The starting design is an antibody Fv that sits across an acidic, loop-rich face of a DUF4376 domain-containing protein from Vibrionales.

Target sequence: MISWPSLVKLDGDDELIYVASEQDFQAECSDMILGDDDHLIDSEGDSYSLKSHSNQLSLAKRADQYSVESVTKLIRNHEFQKAEVCLMKIHFLTIEEAIQSLAFERR

Starting design: VH: EVQLVESGGGLVQPGGSLRLSCAASGFDDDNKSFHWVRQAPGKGLEWVASIYVNVNITYYADSVKGRFTISADTSKNTAYLQMNSLRAEDTAVYYCARRRPGSSPRAPPAYWGQGTLVTVSS VL: DIQMTQSPSSLSASVGDRVTITCRASQSIFRSLAWYQQKPGKAPKLLIYSASKLQSGVPSRFSGSRSGTDFTLTISSLQPEDFATYYCQQRVLLPITFGEGTKVEIK

Backbone model:
Amino acid sequence: MISWPSLVKLDGDDELIYVASEQDFQAECSDMILGDDDHLIDSEGDSYSLKSHSNQLSLAKRADQYSVESVTKLIRNHEFQKAEVCLMKIHFLTIEEAIQSLAFERR
Amino acid sequence: EVQLVESGGGLVQPGGSLRLSCAASGFDDDNKSFHWVRQAPGKGLEWVASIYVNVNITYYADSVKGRFTISADTSKNTAYLQMNSLRAEDTAVYYCARRRPGSSPRAPPAYWGQGTLVTVSS
Amino acid sequence: DIQMTQSPSSLSASVGDRVTITCRASQSIFRSLAWYQQKPGKAPKLLIYSASKLQSGVPSRFSGSRSGTDFTLTISSLQPEDFATYYCQQRVLLPITFGEGTKVEIK
Repeated sequence: MISWPSLVKLDGDDELIYVASEQDFQAECSDMILGDDDHLIDSEGDSYSLKSHSNQLSLAKRADQYSVESVTKLIRNHEFQKAEVCLMKIHFLTIEEAIQSLAFERR
Repeated sequence: EVQLVESGGGLVQPGGSLRLSCAASGFDDDNKSFHWVRQAPGKGLEWVASIYVNVNITYYADSVKGRFTISADTSKNTAYLQMNSLRAEDTAVYYCARRRPGSSPRAPPAYWGQGTLVTVSS
Repeated sequence: DIQMTQSPSSLSASVGDRVTITCRASQSIFRSLAWYQQKPGKAPKLLIYSASKLQSGVPSRFSGSRSGTDFTLTISSLQPEDFATYYCQQRVLLPITFGEGTKVEIK
């Protein structure tokens, strides 16, 4: 069971995609060209590989687990790429809180 | 060393068919994606079709969907573009392209052939 | 479909000038933008991938940058061999799309 909200990490890109639900995930990502190392990170730190099947995406749990620190590092990289500013003061207590900090970055 | 050679272009009447080939040599990897991009005379670049052989997925531009079929023979490291029901607006130089070995499926092609001209005219 | 609006359509510049070409995506394509150079009668040549990364063998006078959905190719000091048409391309969302091109002419 995936803990929402989640982040999608595209291999080779530091920008993260916030997804609030399974429906949001399908709406945001179903037309994407996917790589083998692309994955979703849920609010509990579990990661899931993405596979395209026809017009839908499926998620397969990976062995990798994220910590608050590793998610925070991803968010710092995301903010640096967008603003070109070092945001080393960004800190979070939980993975869910870290992921929710990106909720307002809608297209 | 690394080469992509397109072939199969020529003059054809509207409604006709052609089959393009793209022979790849000098690649020794599992990066088995091929991309067709065309350029009408005096115009810009237009993506036509892509095949990702390792996952058996094909994609087509709307302008060619239902008329063109991309395929590949991995044993020959060759891709094909079967073009049916050709129209005057399909007249273009057709390029075959491939991305760098080990790169992301989203990576832009770094290797290109010199193109083959397709002319659709009555 | 994602439209890639490229500007200007053409420009004239002198050797040594700083040249800037822009490309705007109609929606987010993250950092998945490439810049190509094409000379008459030749296949396109990849210059920049992932918005800002220089392809191997490309002179360092070429650089790419991103601000949201606005992307820029810069030639810091134009050389005679830089006379060409330049295209941007996105490859994250289907259908794959190119900008309409920018023809760079040397005065």

All structures and outcomes here are computed predictions, untested by experiment. Residues are numbered sequentially along each chain, not by an antibody convention.

The target's Ile33 is surrounded by heavy-chain Tyr52 and Arg106 and light-chain Leu94 and Ile96, while the backbone of CDR-L3 hydrogen-bonds to the same target loop. To one side, light-chain Phe30 rests on the target's Leu10, Glu15 and Ile17, and light-chain Arg66 forms a salt bridge with that glutamate. Each trial alters the current lead, the best design so far.

## Trial 1: R106F + L94Y

With heavy-chain R106F + light-chain L94Y, does the binder become less sticky? Yes, it is predicted to.

Arg106, in CDR-H3, forms a salt bridge with the target's Asp38 and hydrogen-bonds to the target backbone at Asp11 and Ile33. A phenyl ring can do neither, which may explain the loss. However, the variant cannot be placed reliably, and L94Y could contribute.

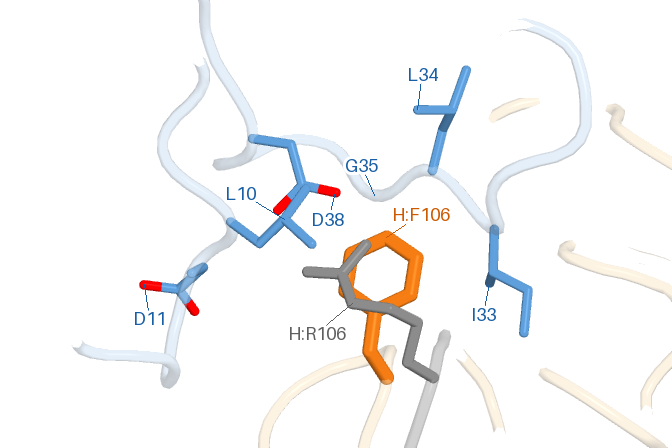
Heavy-chain R106F near the target's Asp11, Ile33 and Asp38, with the old side chain gray, the new one orange and target residues blue. These views use one predicted model apiece and draw its polar contacts as dashes; the description keeps to bonds found in a majority of the models.

## Trial 2: R106N + S28R

Is heavy-chain R106N + light-chain S28R affinity-enhancing, affinity-reducing or neutral? Affinity-reducing, by prediction.

Asparagine can donate hydrogen bonds but lacks arginine's reach and charge. Ser28, in CDR-L1, only grazes the target's Glu15, and with no dependable structure for the variant, the role of its replacement is unknown.

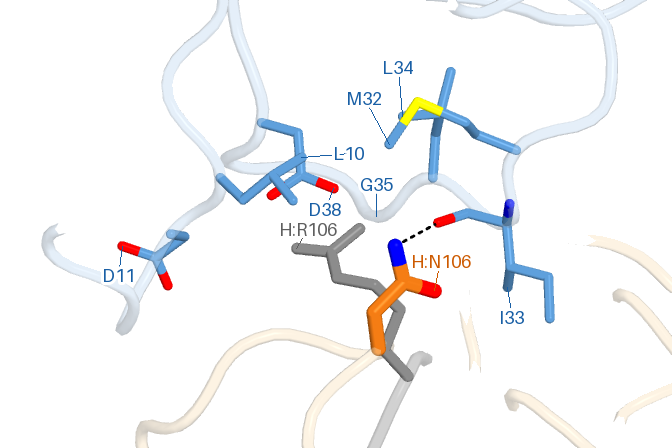
Heavy-chain R106N beside the target's Asp11, Ile33 and Asp38.

## Trial 3: Y52L + L93I

True or false: heavy-chain Y52L + light-chain L93I strengthens binding? False; predicted binding weakens.

Tyr52 in CDR-H2 lies against the target's Ile33, and Leu93 in CDR-L3 against its Met32. Both replacements are hydrophobic, so altered shape may be the problem, though the variant's placement is too uncertain to tell.

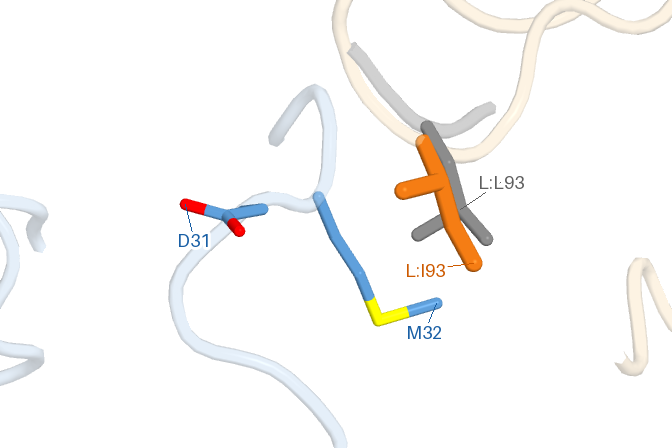
Light-chain L93I with the target's Asp31 and Met32.

## Trial 4: F30Q

Does light-chain F30Q make the binder stickier? No, it is modelled as less sticky.

Phe30 in CDR-L1 covers a partly hydrophobic patch that includes the target's Leu10 and Ile17. With polar glutamine there, no clear binding mode emerges, suggesting that the starting design relies on this packing.

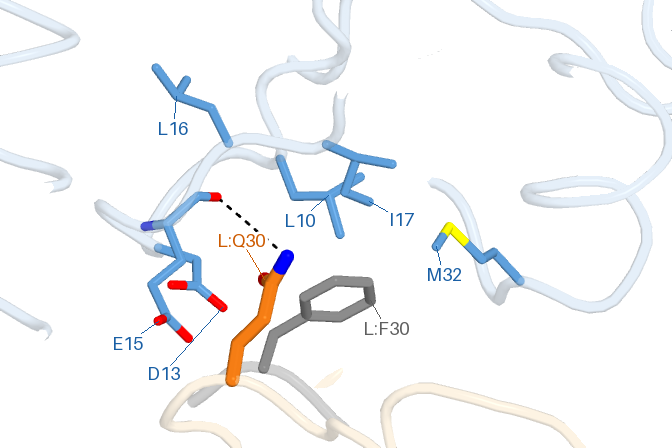
Light-chain F30Q near the target's Leu10, Glu15 and Ile17.

## Trial 5: R106Q + S50Y

Heavy-chain R106Q + light-chain S50Y: gain, loss or wash? A predicted loss.

Glutamine is fairly long but neutral, so it cannot replace the salt bridge to the target's Asp38. Ser50 in CDR-L2 has no lasting contact to lose, although a bulky tyrosine could cause trouble of its own. How the variant would sit is unresolved.

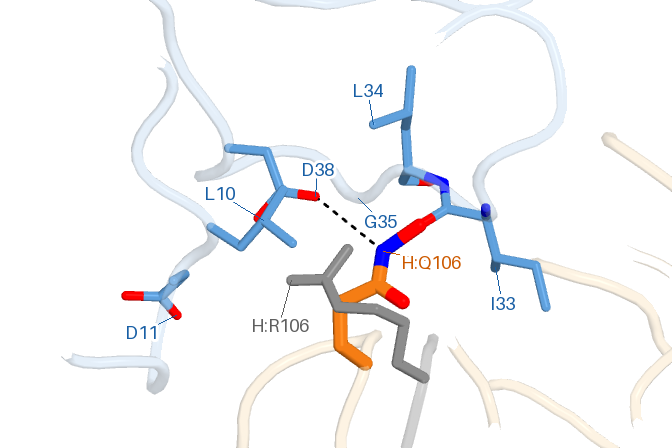
Heavy-chain R106Q with the target's Asp11, Ile33 and Asp38.

## Trial 6: V92A + L94G

Does light-chain V92A + L94G impair binding? Yes, computed binding suffers.

Val92 and Leu94 make backbone hydrogen bonds to the target's Ile33 and Asp31, respectively. Smaller residues could keep those bonds in principle, but glycine removes the leucine's packing and may loosen CDR-L3. The variant has no convincing placement of its own.

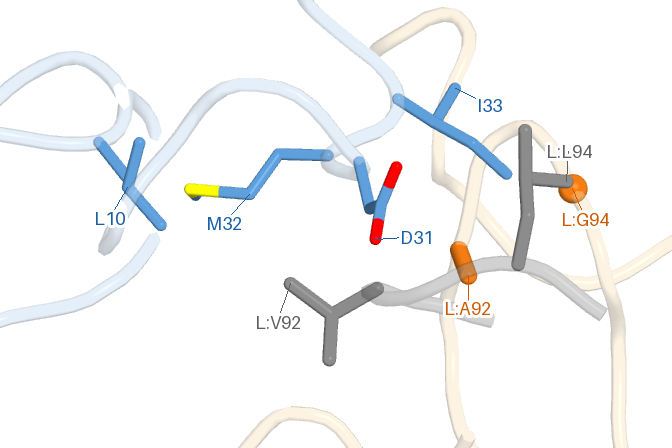
Light-chain V92A + L94G laid onto the earlier design's pose, near the target's Leu10, Asp31, Met32 and Ile33.

## Trial 7: L93R

With light-chain L93R, does the binder become less sticky? No, it is predicted to become far stickier.

Leucine simply rests on the target's Met32. Arginine keeps that contact and adds salt bridges to the target's Glu28 and Asp31, plus a hydrogen bond to the Glu28 backbone. Its long stem and positive tip appear well suited to a methionine flanked by acids. This variant becomes the current lead.

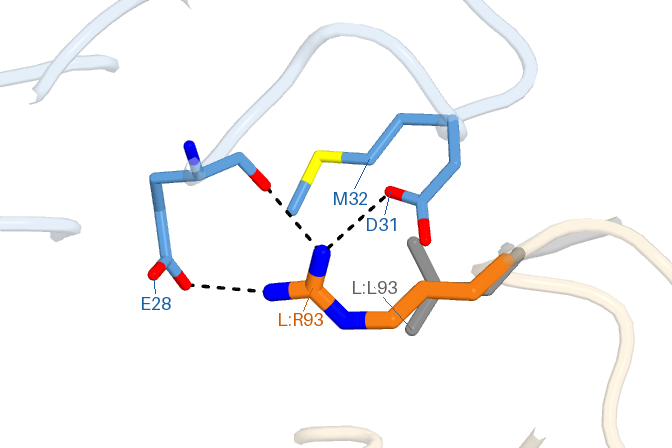
Light-chain L93R with the target's Glu28, Asp31 and Met32.

## Trial 8: F30L

Does light-chain F30L raise affinity, lower it or leave it alone? Predicted affinity stays about the same.

Leucine keeps the target's Glu15 and Ile17, gives up its Leu10 and Met32, and picks up its Asp13. An aromatic ring seems unnecessary in this background, but with nothing gained, Phe30 stays.

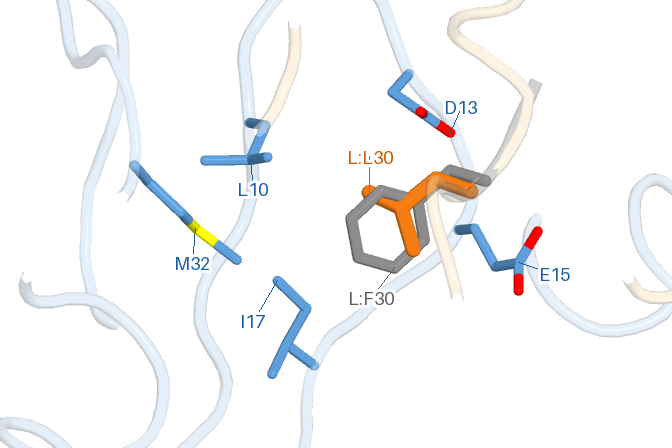
Light-chain F30L among the target's Leu10, Asp13, Glu15, Ile17 and Met32.

## Trial 9: R106E + F30M

Is it true that heavy-chain R106E + light-chain F30M strengthens binding? No; modelled binding gets far weaker.

The complex is no longer well defined. Glutamate brings a negative charge to a site beside the target's Asp11 and Asp38, making repulsion a likely cause. Methionine looks milder, given that leucine is tolerated there, but it is not tested alone.

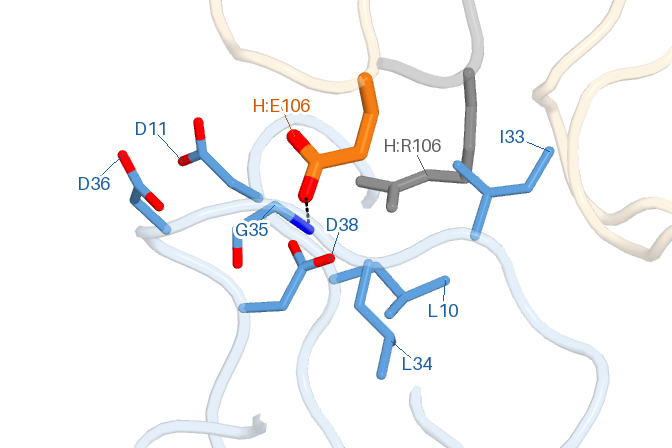
Heavy-chain R106E near the target's Asp11, Asp36 and Asp38.

## Trial 10: V92F

Does light-chain V92F make the binder stickier? No, less sticky in the prediction.

Phenylalanine keeps the backbone bond to the target's Ile33 and the contact with its Met32, and also reaches its Leu10. Heavy-chain Asn31 and Pro105 even gain contacts with the target's Asp36. Yet light-chain Arg93 comes off that methionine, so the ring may crowd a useful neighbour.

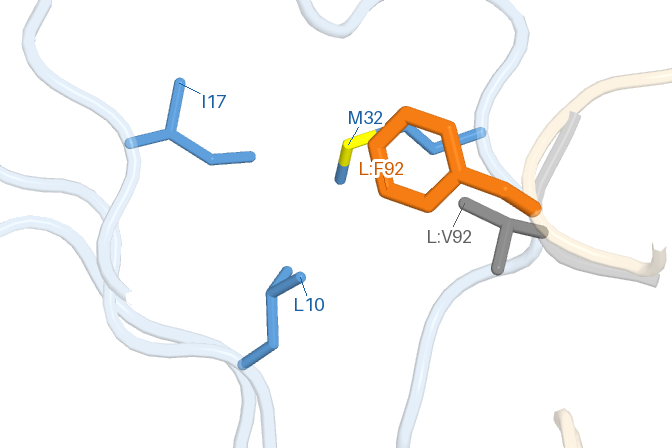
Light-chain V92F with the target's Leu10, Ile17 and Met32.

## Trial 11: T58I + I96V

Is heavy-chain T58I + light-chain I96V a gain, a loss or a wash? A computed gain, and both mutations join the current lead.

Neither threonine nor isoleucine at this CDR-H2 position touches the target consistently, and the shorter valine in CDR-L3 only brushes the target's Ile33. The contacts do not explain the improvement.

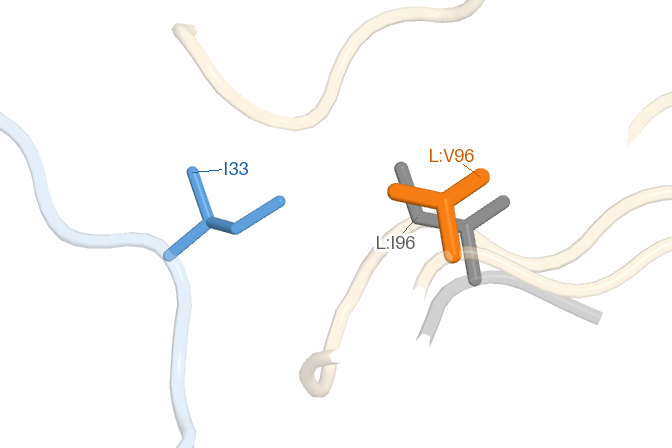
Light-chain I96V beside the target's Ile33.

## Trial 12: R106V + V96I

Does heavy-chain R106V + light-chain V96I impair binding? Yes, predicted binding falls sharply.

Valine offers none of arginine's polar bonds to the target's Asp11, Ile33 and Asp38, and no trustworthy arrangement is found. Since V96I merely restores a residue that earlier leads carry, losing the arginine is the likelier cause.

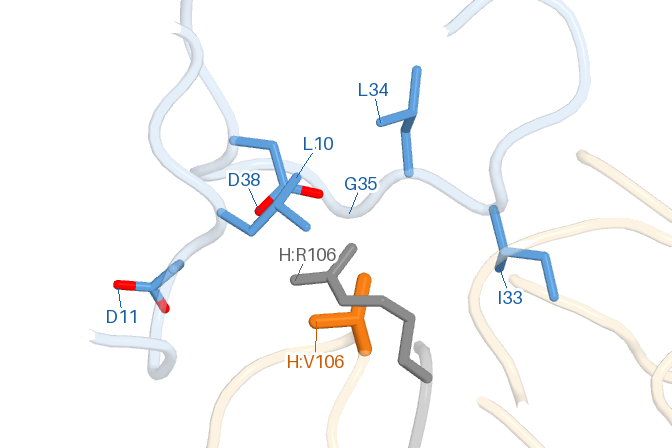
Heavy-chain R106V near the target's Leu10, Asp11, Ile33 and Asp38.

## Trial 13: F30N + R31N

Is the binder less sticky with light-chain F30N + R31N? No, it is expected to be about equally sticky.

Asn30 trades the ring's hydrophobic contacts for hydrogen bonds to the target's Asp13 and Glu15 backbone. Asn31 only skims the target's Gln81, where arginine packs. The new polar bonds may offset the lost packing, and the current lead is unchanged.

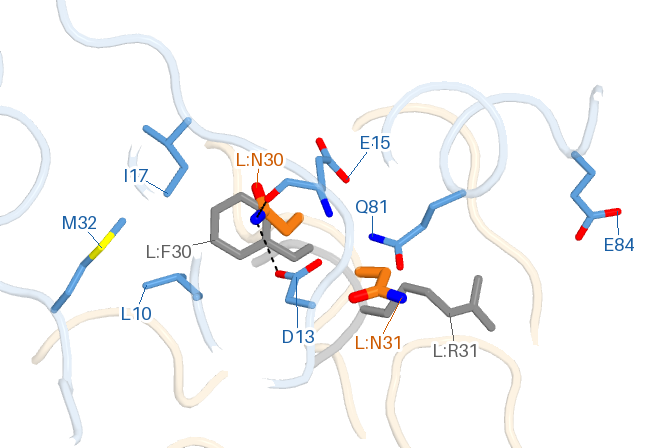
Light-chain F30N + R31N with the target's Asp13, Glu15, Ile17 and Gln81.

## Trial 14: Y59I + L94I

Does heavy-chain Y59I + light-chain L94I count as affinity-enhancing, affinity-reducing or neutral? Neutral, as modelled, so neither is kept.

Ile59 in CDR-H2 settles against the target's Ile33, which the tyrosine hardly reaches. Ile94 reproduces leucine's packing and backbone bond. These look like roughly equivalent ways of surrounding the same hydrophobic side chain.

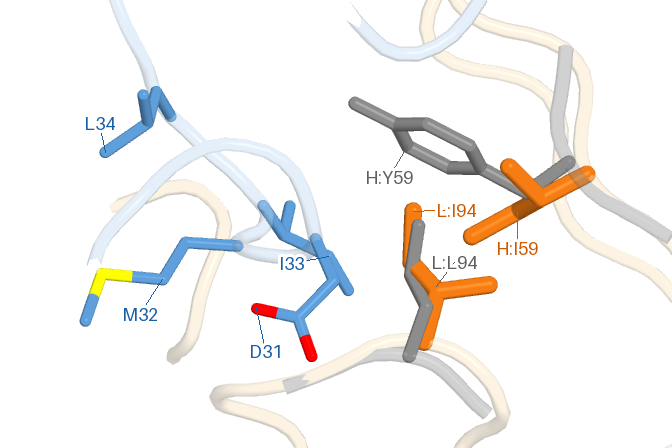
Light-chain L94I and heavy-chain Y59I around the target's Asp31, Met32, Ile33 and Leu34.

## Trial 15: Y52V + V92I

True or false: heavy-chain Y52V + light-chain V92I improves binding? False; computed binding gets weaker.

The short Val52 loses the tyrosine's contact with the target's Ile33. Ile92 keeps its backbone bond and reaches the target's Leu10, as phenylalanine does in trial 10. Lost packing, added bulk or both could be responsible.

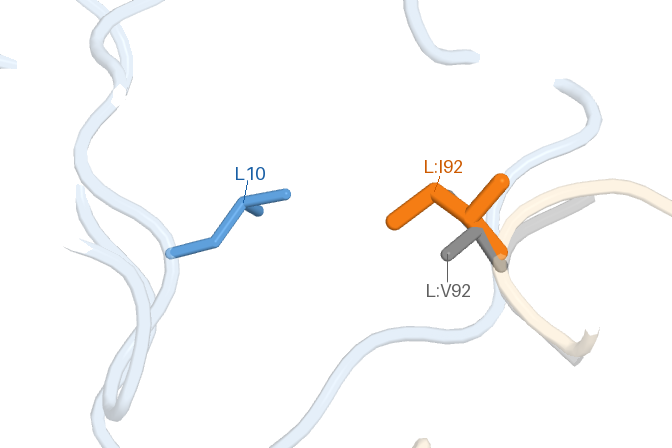
Light-chain V92I beside the target's Leu10.

## Trial 16: I57N + L94F

Does heavy-chain I57N + light-chain L94F make the binder stickier? Yes, it is predicted to, and the pair enters the current lead.

Ile57 has no regular partner, whereas asparagine hydrogen-bonds to the target's Ser52 side chain and to its backbone at Ser52, Ser54 and Asn55. Heavy-chain Val55 and Ile58 join in with backbone bonds, and Val55 leans on the target's His53. Some packing elsewhere, against the target's Leu10, Met32 and Gln81, is lost.

Phe94 repeats leucine's contacts, so the new CDR-H2 patch is the more plausible explanation, though the mutations are not tested separately.

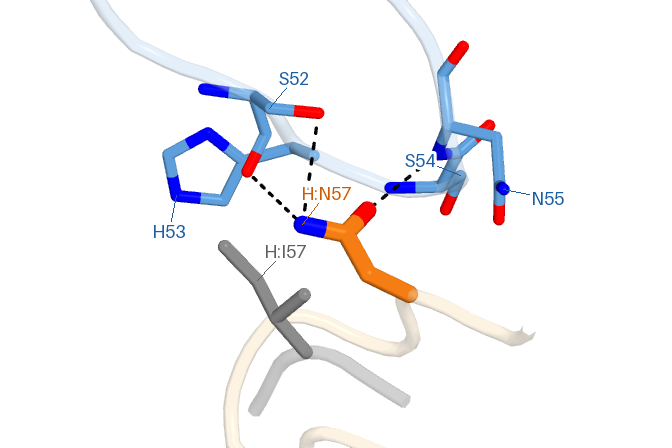
Heavy-chain I57N with the target's Ser52, His53, Ser54 and Asn55.

## Trial 17: V96I

Light-chain V96I on its own: gain, loss or wash? A predicted wash, so Val96 stays.

Isoleucine restores fuller contact with the target's Ile33 to no evident benefit. This hints that heavy-chain T58I matters more in trial 11, although the background has since changed.

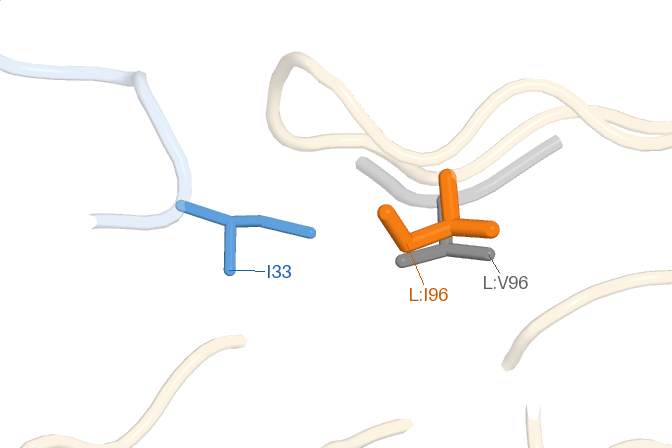
Light-chain V96I next to the target's Ile33.

## Trial 18: V55S + P105N

Does heavy-chain V55S + P105N impair binding? Yes, modelled binding weakens.

Ser55 loses valine's packing on the target's His53 and its backbone bond to the target's Ser54. In CDR-H3, Asn105 only grazes the target loop where proline rests on Asp36. Valine and proline both restrict backbone motion, so either replacement may loosen its loop.

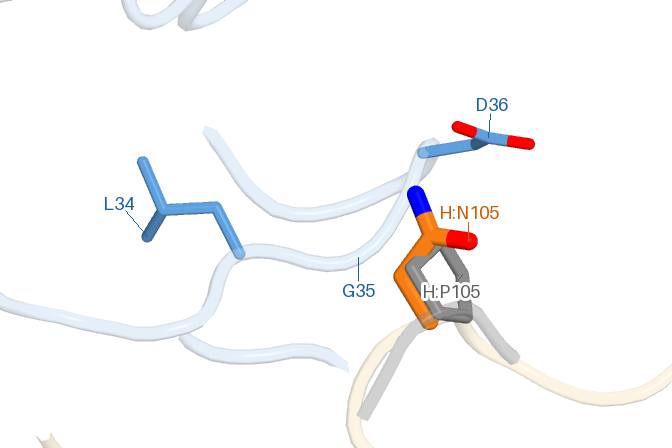
Heavy-chain P105N near the target's Leu34, Gly35 and Asp36.

## What the predictions favor

The best design overall comes from trial 16. It carries heavy-chain I57N + T58I and light-chain L93R + L94F + I96V, has a confidently modelled interface, and is predicted to bind far better than the start.

Final design: VH: EVQLVESGGGLVQPGGSLRLSCAASGFDDDNKSFHWVRQAPGKGLEWVASIYVNVNNIYYADSVKGRFTISADTSKNTAYLQMNSLRAEDTAVYYCARRRPGSSPRAPPAYWGQGTLVTVSS VL: DIQMTQSPSSLSASVGDRVTITCRASQSIFRSLAWYQQKPGKAPKLLIYSASKLQSGVPSRFSGSRSGTDFTLTISSLQPEDFATYYCQQRVRFPVTFGEGTKVEIK

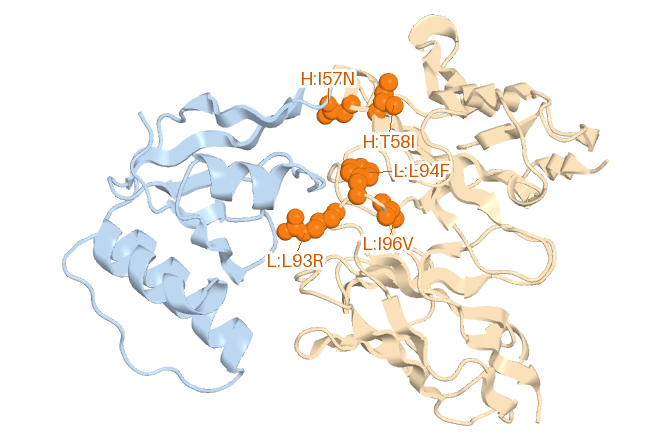
The whole final complex, with the target pale blue, the binder pale orange and side chains that differ from the start as orange spheres.

The predictions favor long, positive side chains facing the acids around the target's Met32 and Ile33. Light-chain Arg93, paired with the target's Glu28 and Asp31, gives the clearest gain. Heavy-chain Arg106 serves the target's Asp38, and every variant lacking it fares worse, though each carries a second mutation.

They also favor bonds to the target's backbone. Light-chain positions 92 and 94 supply these along the central loop, while a small amide at heavy-chain 57, alongside Val55, appears to secure another patch on the target's Ser52 to Asn55. Around the target's Ile33, the preferred designs keep heavy-chain Tyr52 and hydrophobic residues at light-chain 94 and 96, where there is some latitude in size. Light-chain 30 accepts leucine, or asparagine together with R31N, in leads that have Arg93, although glutamine hurts the starting design.

The changes to avoid, on these predictions, are replacing heavy-chain Arg106, particularly with an acid or valine, and putting a large ring at light-chain 92. Paired mutations also caution against shrinking heavy-chain Tyr52, trimming light-chain 92 and 94 together, and swapping heavy-chain Val55 and Pro105 for small polar residues.